# Substitutions in a minibinder against general odorant-binding protein 19d-like

The target was general odorant-binding protein 19d-like, from Staphylinoidea.

Target sequence: MHYFTFVYVLVIATLASVQAEDNKVSKEKLREAAMIIVNDCKEKEGASDEDIAALKEHKLPKSEKGLCMIQCLYNTIKIMKDGKFNKAGAIEVSSQALKGDEAKLTKMKEVMNECEKEIGETTGCQVAKLITECIAKHGKEFGITIPHMKSM

Starting binder sequence: SDDDDDADDALSFFLRIFLFFTAAVAQAEELAEELGLELSEEEMQELIEQIMEQLEEILGDDPDSEEAREFWDEVFG

Co-folded model of the target and the binder:
Amino acid sequence: MHYFTFVYVLVIATLASVQAEDNKVSKEKLREAAMIIVNDCKEKEGASDEDIAALKEHKLPKSEKGLCMIQCLYNTIKIMKDGKFNKAGAIEVSSQALKGDEAKLTKMKEVMNECEKEIGETTGCQVAKLITECIAKHGKEFGITIPHMKSM
Amino acid sequence: SDDDDDADDALSFFLRIFLFFTAAVAQAEELAEELGLELSEEEMQELIEQIMEQLEEILGDDPDSEEAREFWDEVFG
């Protein structure tokens, strides 16, 4: 079962890769998909233009509704679930981003464990802020370099 | 100031993951629909992961380009 499924998925992913290269679809589709979810989260949570301005500079919004919008985005990538930090999801998506770097992967898992301890059973939109700040605090050991994201 | 930059970097890291994940989900759903496939949750997750990896290879990895900056500005409008 898993072997057949795994091979099948690899074939499908290969076909998708070829199509993306031929059609230059990647950047336009990336923008469209992201804009749909960003606008949905903004409307659902009632984020203000000031909250959006903070996000364009990759800064945490100060308002509760802005943090609720971040929670909506974090739910999308499964690092939050039911208003709480979802360690399993955070490890999963970060592992894909760190694929091939076992030292950083080990460190990332340690950071997520520490953040689960610090955040505990806290619930609500403020958890989006707690996750972000906790990862920043411990994540220096990640060795993750994201140059020039600061001005976006 | 330096501590503030660390929080900004962490947010940027997750926003990048958000960007590639949303695109991969959309493409996986479109591909499954085009091929008439009914994928289990596990199969869909594996497809999404493979597409994420290949989208990163195709789109390049220069987040510093003027094009990348303009792209993010439009996403957050």

Every structure and every verdict on binding here was computed, and none was measured.

## Candidate 1: Ala31 and Val58

With alanine in place of Leu31 in helix 1 and valine in place of Ile58 in helix 2, the binder ranked about level with the starting design, which remained the template. Position 31 traded the target's Ala16 for Ile12, while Val58 reached target Ala20, where isoleucine had lacked a steady partner. These small hydrophobic adjustments brought no net gain.

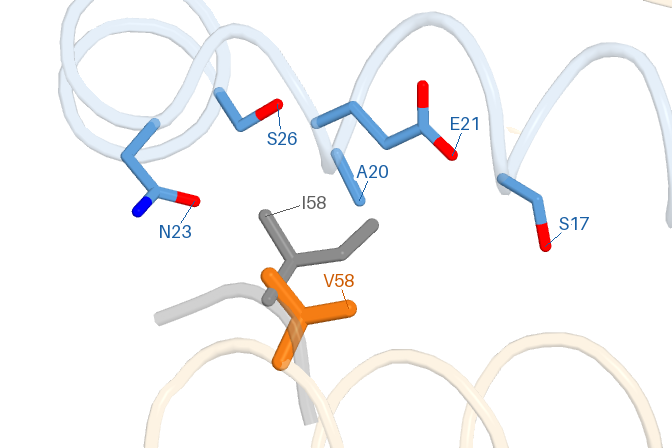
Valine (orange) in place of Ile58 (gray), with target residues including Ala20 and Asn23 in blue. Each close-up shows one of several predicted models, with close polar atoms joined by dashes; a bond that most other predictions lack is treated as absent in the text.

## Candidate 2: Val7 and Ile31

Valine in place of Ala7 and isoleucine in place of Leu31, both in helix 1, were predicted to improve binding and entered the template. Ala7 had only grazed the target's Thr132 and Ala136, whereas valine rested against Leu60 and Glu133. Ile31 sat more loosely on target Ala16 than leucine had. Better filling of the space around position 7 seemed the likelier cause, although neither substitution was tested alone.

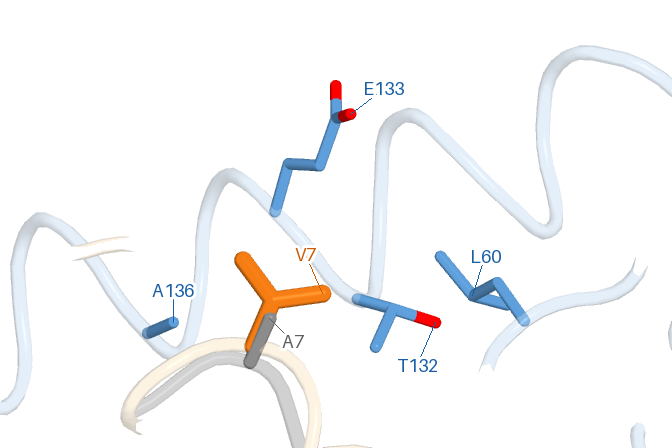
Valine in place of Ala7, with target Leu60, Thr132, Glu133 and Ala136.

## Candidate 3: Met14 and Arg21

Methionine in place of Phe14 and arginine in place of Phe21 left predicted binding much the same, and neither was kept. Both sat in helix 1. Met14 retained the target's Tyr74, Ile79 and Ile135 but lost Met112. Arg21 stayed against target Ile77, exchanged Thr76 for Val93 and formed a salt bridge with Glu92, perhaps offset by repulsion from Lys78.

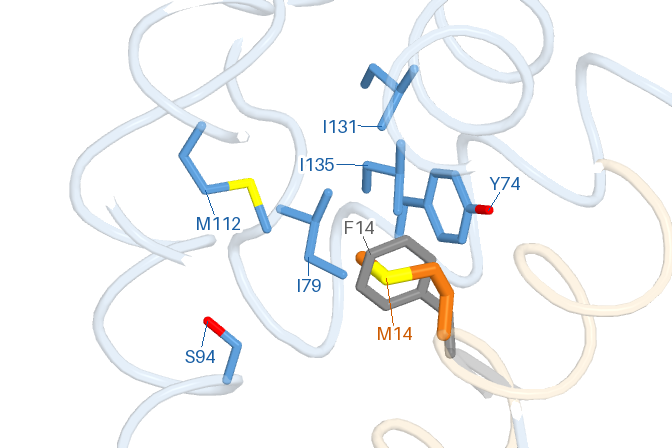
Methionine in place of Phe14, with target Tyr74, Ile79, Met112 and Ile135.

## Candidate 4: Tyr9 and Val16

Tyrosine in place of Asp9, with valine in place of Arg16, was strongly disfavored by the calculation. Asp9 had lain against the target's Ile146, while Arg16 had no lasting partner. The candidate could not be placed reliably, so no new contacts explained the loss. Crowding by tyrosine was one possibility, and weakening of helix 1 by the beta-branched valine was another.

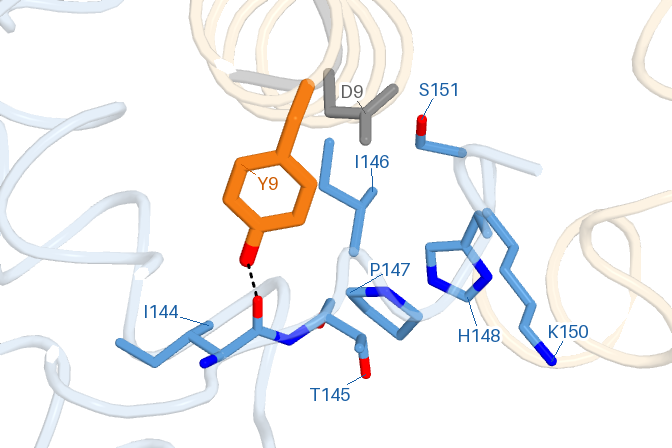
Tyrosine in place of Asp9, with target Thr145, Ile146 and His148.

## Candidate 5: Tyr5 and Lys53

A binder with tyrosine in place of Asp5 and lysine in place of Glu53 was predicted to bind worse than the template. In helix 1, position 5 lost its salt bridge to the target's Lys150 and found no steady replacement. In helix 2, the bridge from position 53 to target Lys99 became a glancing contact between like charges. Binder Asp3 also lost its bridge to target Lys140, so poorer charge pairing was a plausible cause.

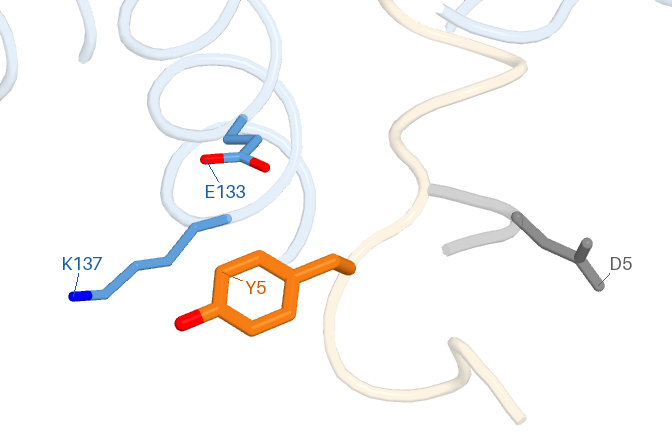
Tyrosine in place of Asp5, with target Glu133 and Lys137 and the old binder overlaid on the new pose.

## Candidate 6: Ile23 and Gln69

Isoleucine in place of Ala23 and glutamine in place of Arg69 made the binder far less likely to bind, by the model. Ala23 in helix 1 had rested against the target's Leu30, while Arg69 in helix 3 had no consistent contact. No dependable complex emerged, but a bulky side chain in a space suited to alanine could have held the surfaces apart.

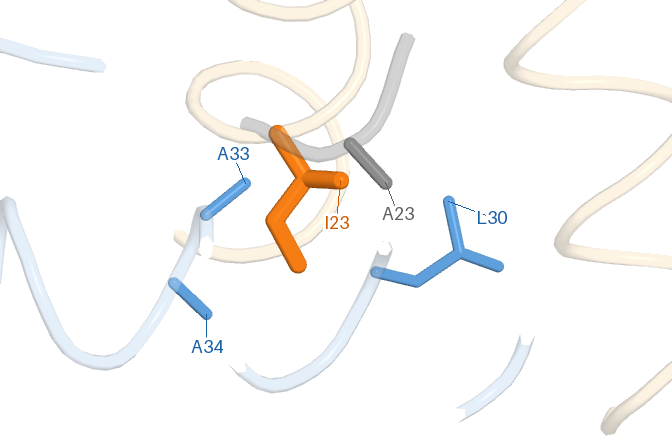
Isoleucine in place of Ala23, overlaid on the earlier pose, with target Leu30, Ala33 and Ala34.

## Candidate 7: Tyr13 and Val58

Tyrosine in place of Phe13, paired with valine in place of Ile58, ranked far worse than the template and left the binding arrangement uncertain. Phe13 in helix 1 had nestled among the target's Ala97, Ile146 and Pro147, whereas Ile58 only brushed target Ala20. Because Val58 had been tolerated in candidate 1, suspicion fell on tyrosine, whose hydroxyl may have been costly to bury among nonpolar groups.

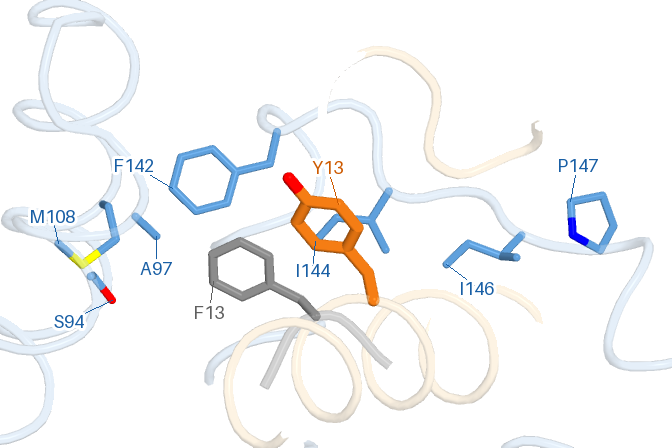
Tyrosine in place of Phe13, with target Ala97, Phe142, Ile146 and Pro147.

## Candidate 8: Ile59 and Glu64

The calculation was largely indifferent to isoleucine in place of Leu59 and glutamate in place of Asp64, so the template stood. In helix 2, Ile59 gave up leucine's contacts with the target's Lys27 and Leu30. Loop residue 64 remained marginal, near target His148. Both substitutions preserved side-chain character, and the lost contacts appeared dispensable.

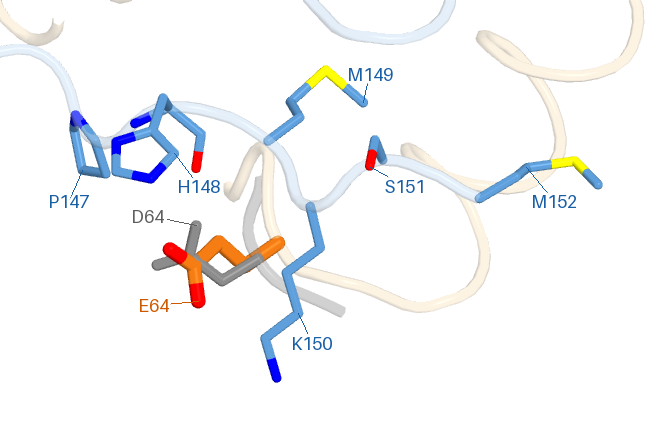
Glutamate in place of Asp64, with target His148, Met149 and Lys150.

## Candidate 9: Asn47 and Ser59

Asparagine in place of Leu47 and serine in place of Leu59 were predicted to impair binding severely. These helix 2 leucines had met the target at Ile12 and at Lys27 and Leu30, respectively. Neither polar replacement held a steady contact, and the binder shifted. Since Ile59 had shed the same contacts without evident cost, the change at position 47 or a loss of hydrophobic support for the helix seemed more likely responsible.

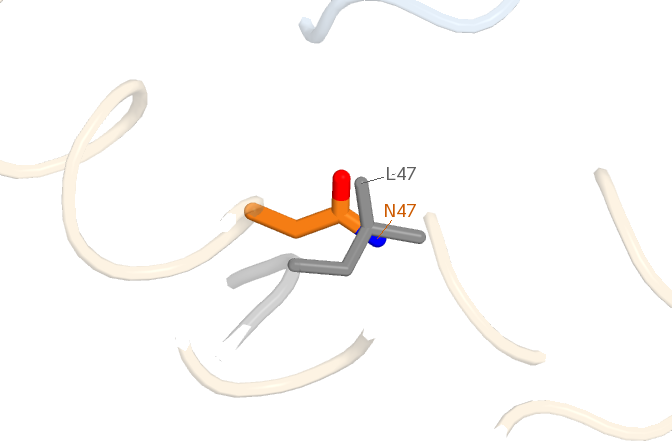
Asparagine in place of Leu47, with the old binder overlaid on the new pose and no target residue near enough to draw.

## Candidate 10: His3 and Asn53

Histidine in place of Asp3 and asparagine in place of Glu53 ranked alongside the template and were not adopted. At the start of helix 1, His3 lost the salt bridge to the target's Lys140. Asn53 replaced the bridge to target Lys99 with a hydrogen bond. Taken with candidate 5, this suggested that Lys99 accepted an acidic or neutral polar partner more readily than another lysine.

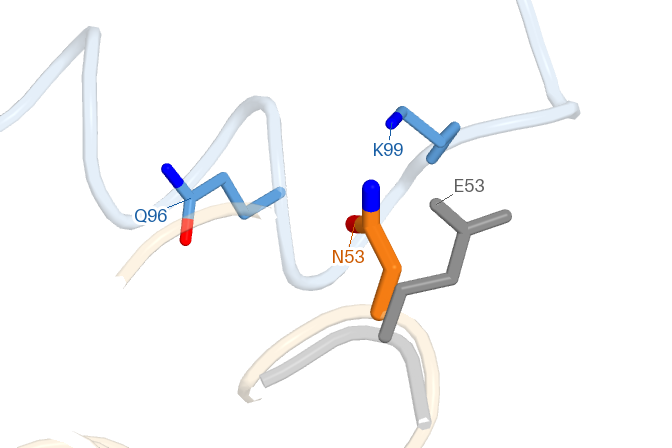
Asparagine in place of Glu53, with target Gln96 and Lys99.

## Candidate 11: Met12 and Gly23

Methionine in place of Ser12 and glycine in place of Ala23 were favored by the calculation, giving a new template. Serine's hydrogen bond to the target's His58 gave way to packing by the longer methionine. Gly23 only skimmed target Leu30 and Ala33, while binder Phe13, Phe14 and Phe18 gained target Ile144, Ile77 and Ala34, respectively. Less bulk at position 23 may have let helix 1 settle, consistent with the isoleucine result, but the two contributions were not separated.

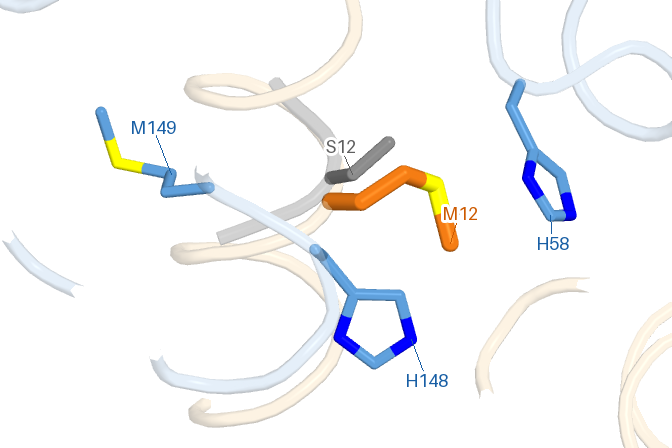
Methionine in place of Ser12, with target His58, His148 and Met149.

## Candidate 12: Gln8 and Leu51

With glutamine in place of Asp8 and leucine in place of Ile51, the binder was predicted to bind better and became the template. In helix 1, Gln8 surrendered a salt bridge to the target's Lys59 but lay along both His58 and Lys59. Position 51 in helix 2 kept its faint contact with target Ala16. Glutamine's longer reach may have been worth more than the charge pair, though Leu51 could also have helped.

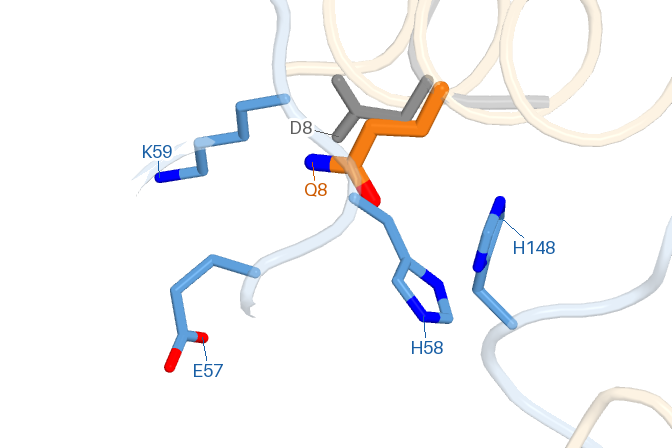
Glutamine in place of Asp8, with target Glu57, His58 and Lys59.

## Candidate 13: Ser2 and Val10

Serine in place of Asp2 and valine in place of Ala10, both in helix 1, made little difference to the ranking and were set aside. Ser2 gained only a slight contact with the target's Lys140. Val10 met target Thr132, Ile135 and Ala136 just as alanine had, so the extra bulk fitted without finding a new partner.

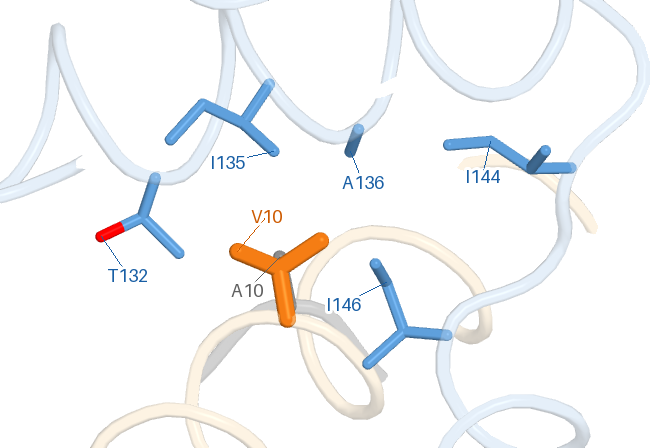
Valine in place of Ala10, with target Thr132, Ile135 and Ala136.

## Candidate 14: Met19 and Tyr59

The calculation disfavored methionine in place of Leu19 together with tyrosine in place of Leu59. Met19 in helix 1 kept little of leucine's contact with the target's Leu30. Tyr59 retained target Asn23, Ser26, Lys27 and Leu30 and added a hydrogen bond to the Asn23 backbone. Looser packing at position 19 may have outweighed that bond, although a cost from the larger tyrosine was not excluded.

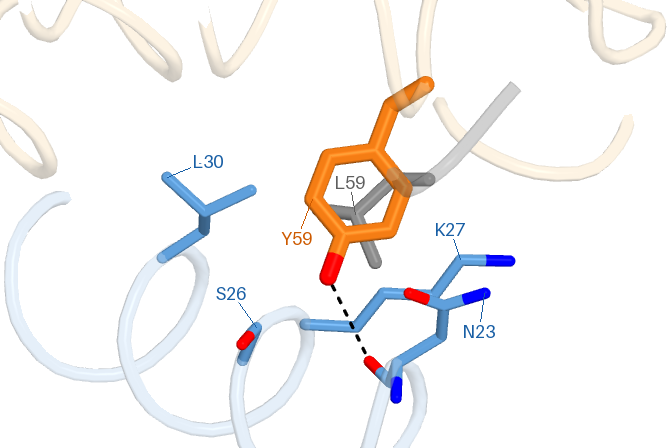
Tyrosine in place of Leu59, with target Asn23, Ser26, Lys27 and Leu30.

## Candidate 15: Met14 and Val71

Methionine in place of Phe14 and valine in place of Phe71 left the binder less likely to bind, by the model. Met14 lost the target's Ile77 and Ile131. In helix 3, Phe71 had spanned target Lys27, Leu30 and Arg31, but valine reached only Lys27. Methionine had been tolerated in candidate 3, which pointed toward position 71, though the template and accompanying substitution had differed.

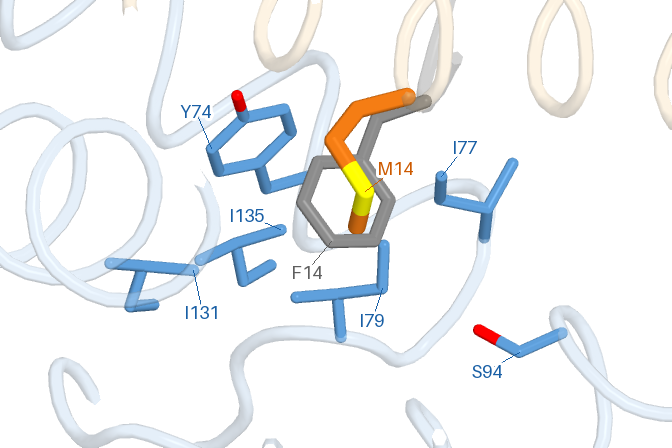
Methionine in place of Phe14, with target Tyr74, Ile77, Ile79, Ile131 and Ile135.

## Candidate 16: Asn18 and Leu75

Asparagine in place of Phe18, with leucine in place of Val75, was predicted to bind far worse. From helix 1, Phe18 had filled a largely hydrophobic site lined by the target's Ala34, Ile37, Val38, Leu73, Thr76 and Ile77. Asparagine managed only contact with Ile77 and a hydrogen bond to the Leu73 backbone. Position 75 in helix 3 merely exchanged target Arg31 for Met35, so the vacated site was the likelier cause.

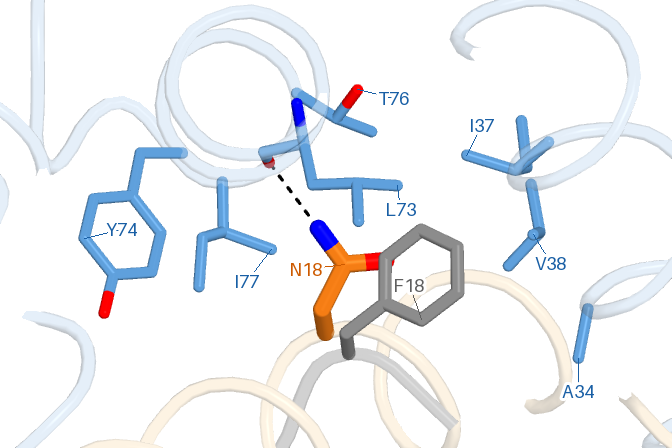
Asparagine in place of Phe18, with target Ile37, Val38, Leu73 and Ile77.

## Candidate 17: Gln30 and Ser76

Glutamine in place of Glu30 and serine in place of Phe76 ranked worse than the template. Gln30 in helix 1 lost the salt bridge to the target's Lys29. At the end of helix 3, Phe76 had covered target Val38, Leu55 and Lys56, whereas serine scarcely reached Ile52 and Lys56. New bridges from binder Glu67 and Glu70 to target Arg31 apparently did not compensate.

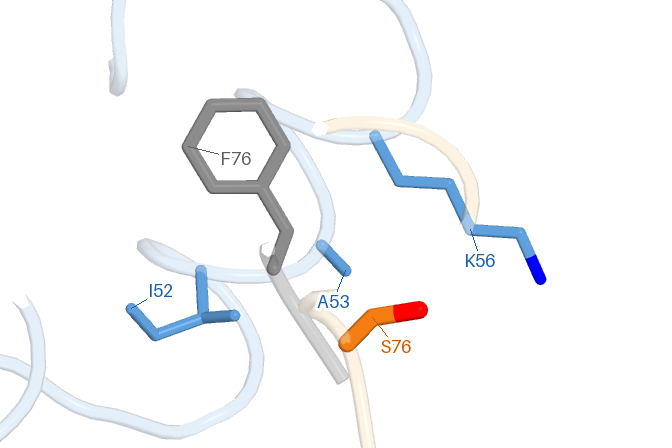
Serine in place of Phe76, with target Ile52, Ala53 and Lys56 and the old binder overlaid on the new pose.

## Candidate 18: Glu72 and Gln73

Glutamate in place of Trp72 and glutamine in place of Asp73 were predicted to impair binding. Glu72 engaged the target's His58 more fully than tryptophan had and added Met149, while Gln73 lost a faint contact with target Lys56. Nearby, binder Phe71 and Glu74 both disengaged from target Arg31, breaking a salt bridge. The original pair may therefore have helped position helix 3.

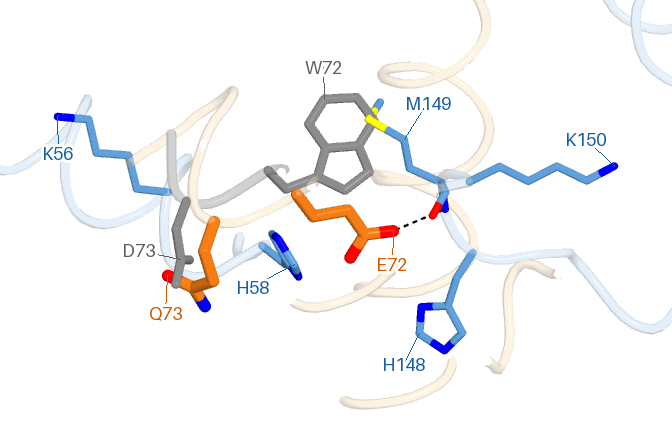
Glutamate in place of Trp72 and glutamine in place of Asp73, with target Lys56, His58 and Met149 and the old binder overlaid on the new pose.

## The resulting design

Candidate 12 was the best overall and ranked far better than the start, with a confidently predicted interface. It carried Val7, Gln8, Met12, Gly23, Ile31 and Leu51.

Final binder sequence: SDDDDDVQDALMFFLRIFLFFTGAVAQAEEIAEELGLELSEEEMQELIEQLMEQLEEILGDDPDSEEAREFWDEVFG

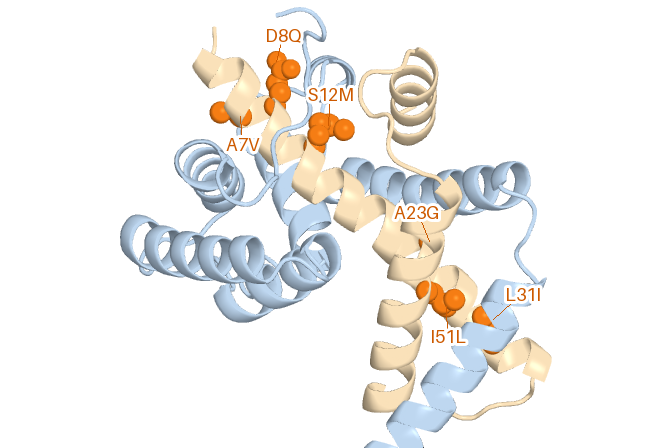
The final complex, with the target pale blue, the binder pale orange and side chains that differ from the start as orange spheres.

## What the predictions favored

The modelled interface centered on the hydrophobic face of binder helix 1, especially Phe13, Phe14 and Phe18, supported by Leu19, by Leu47 in helix 2 and by Phe71 and Phe76 in helix 3. Around this core, the predictions favored designs with valine at position 7, longer uncharged side chains at 8 and 12 beside the target's His58, and a very small residue at 23. Binder position 59 accepted leucine or isoleucine, and position 53 accepted glutamate or asparagine opposite target Lys99.

Because substitutions came in pairs, single-position preferences remained inferences. The predictions argued against polar replacements for the binder's Phe13, Phe18 or Leu47, bulk at 23, smaller residues at 71 or 76, and positive charge at 53. They also favored leaving the pairs Asp9 and Arg16, and Trp72 and Asp73, intact. Added hydrogen bonds or salt bridges did not rescue the candidates that gave up hydrophobic packing at 18, 19 or 76.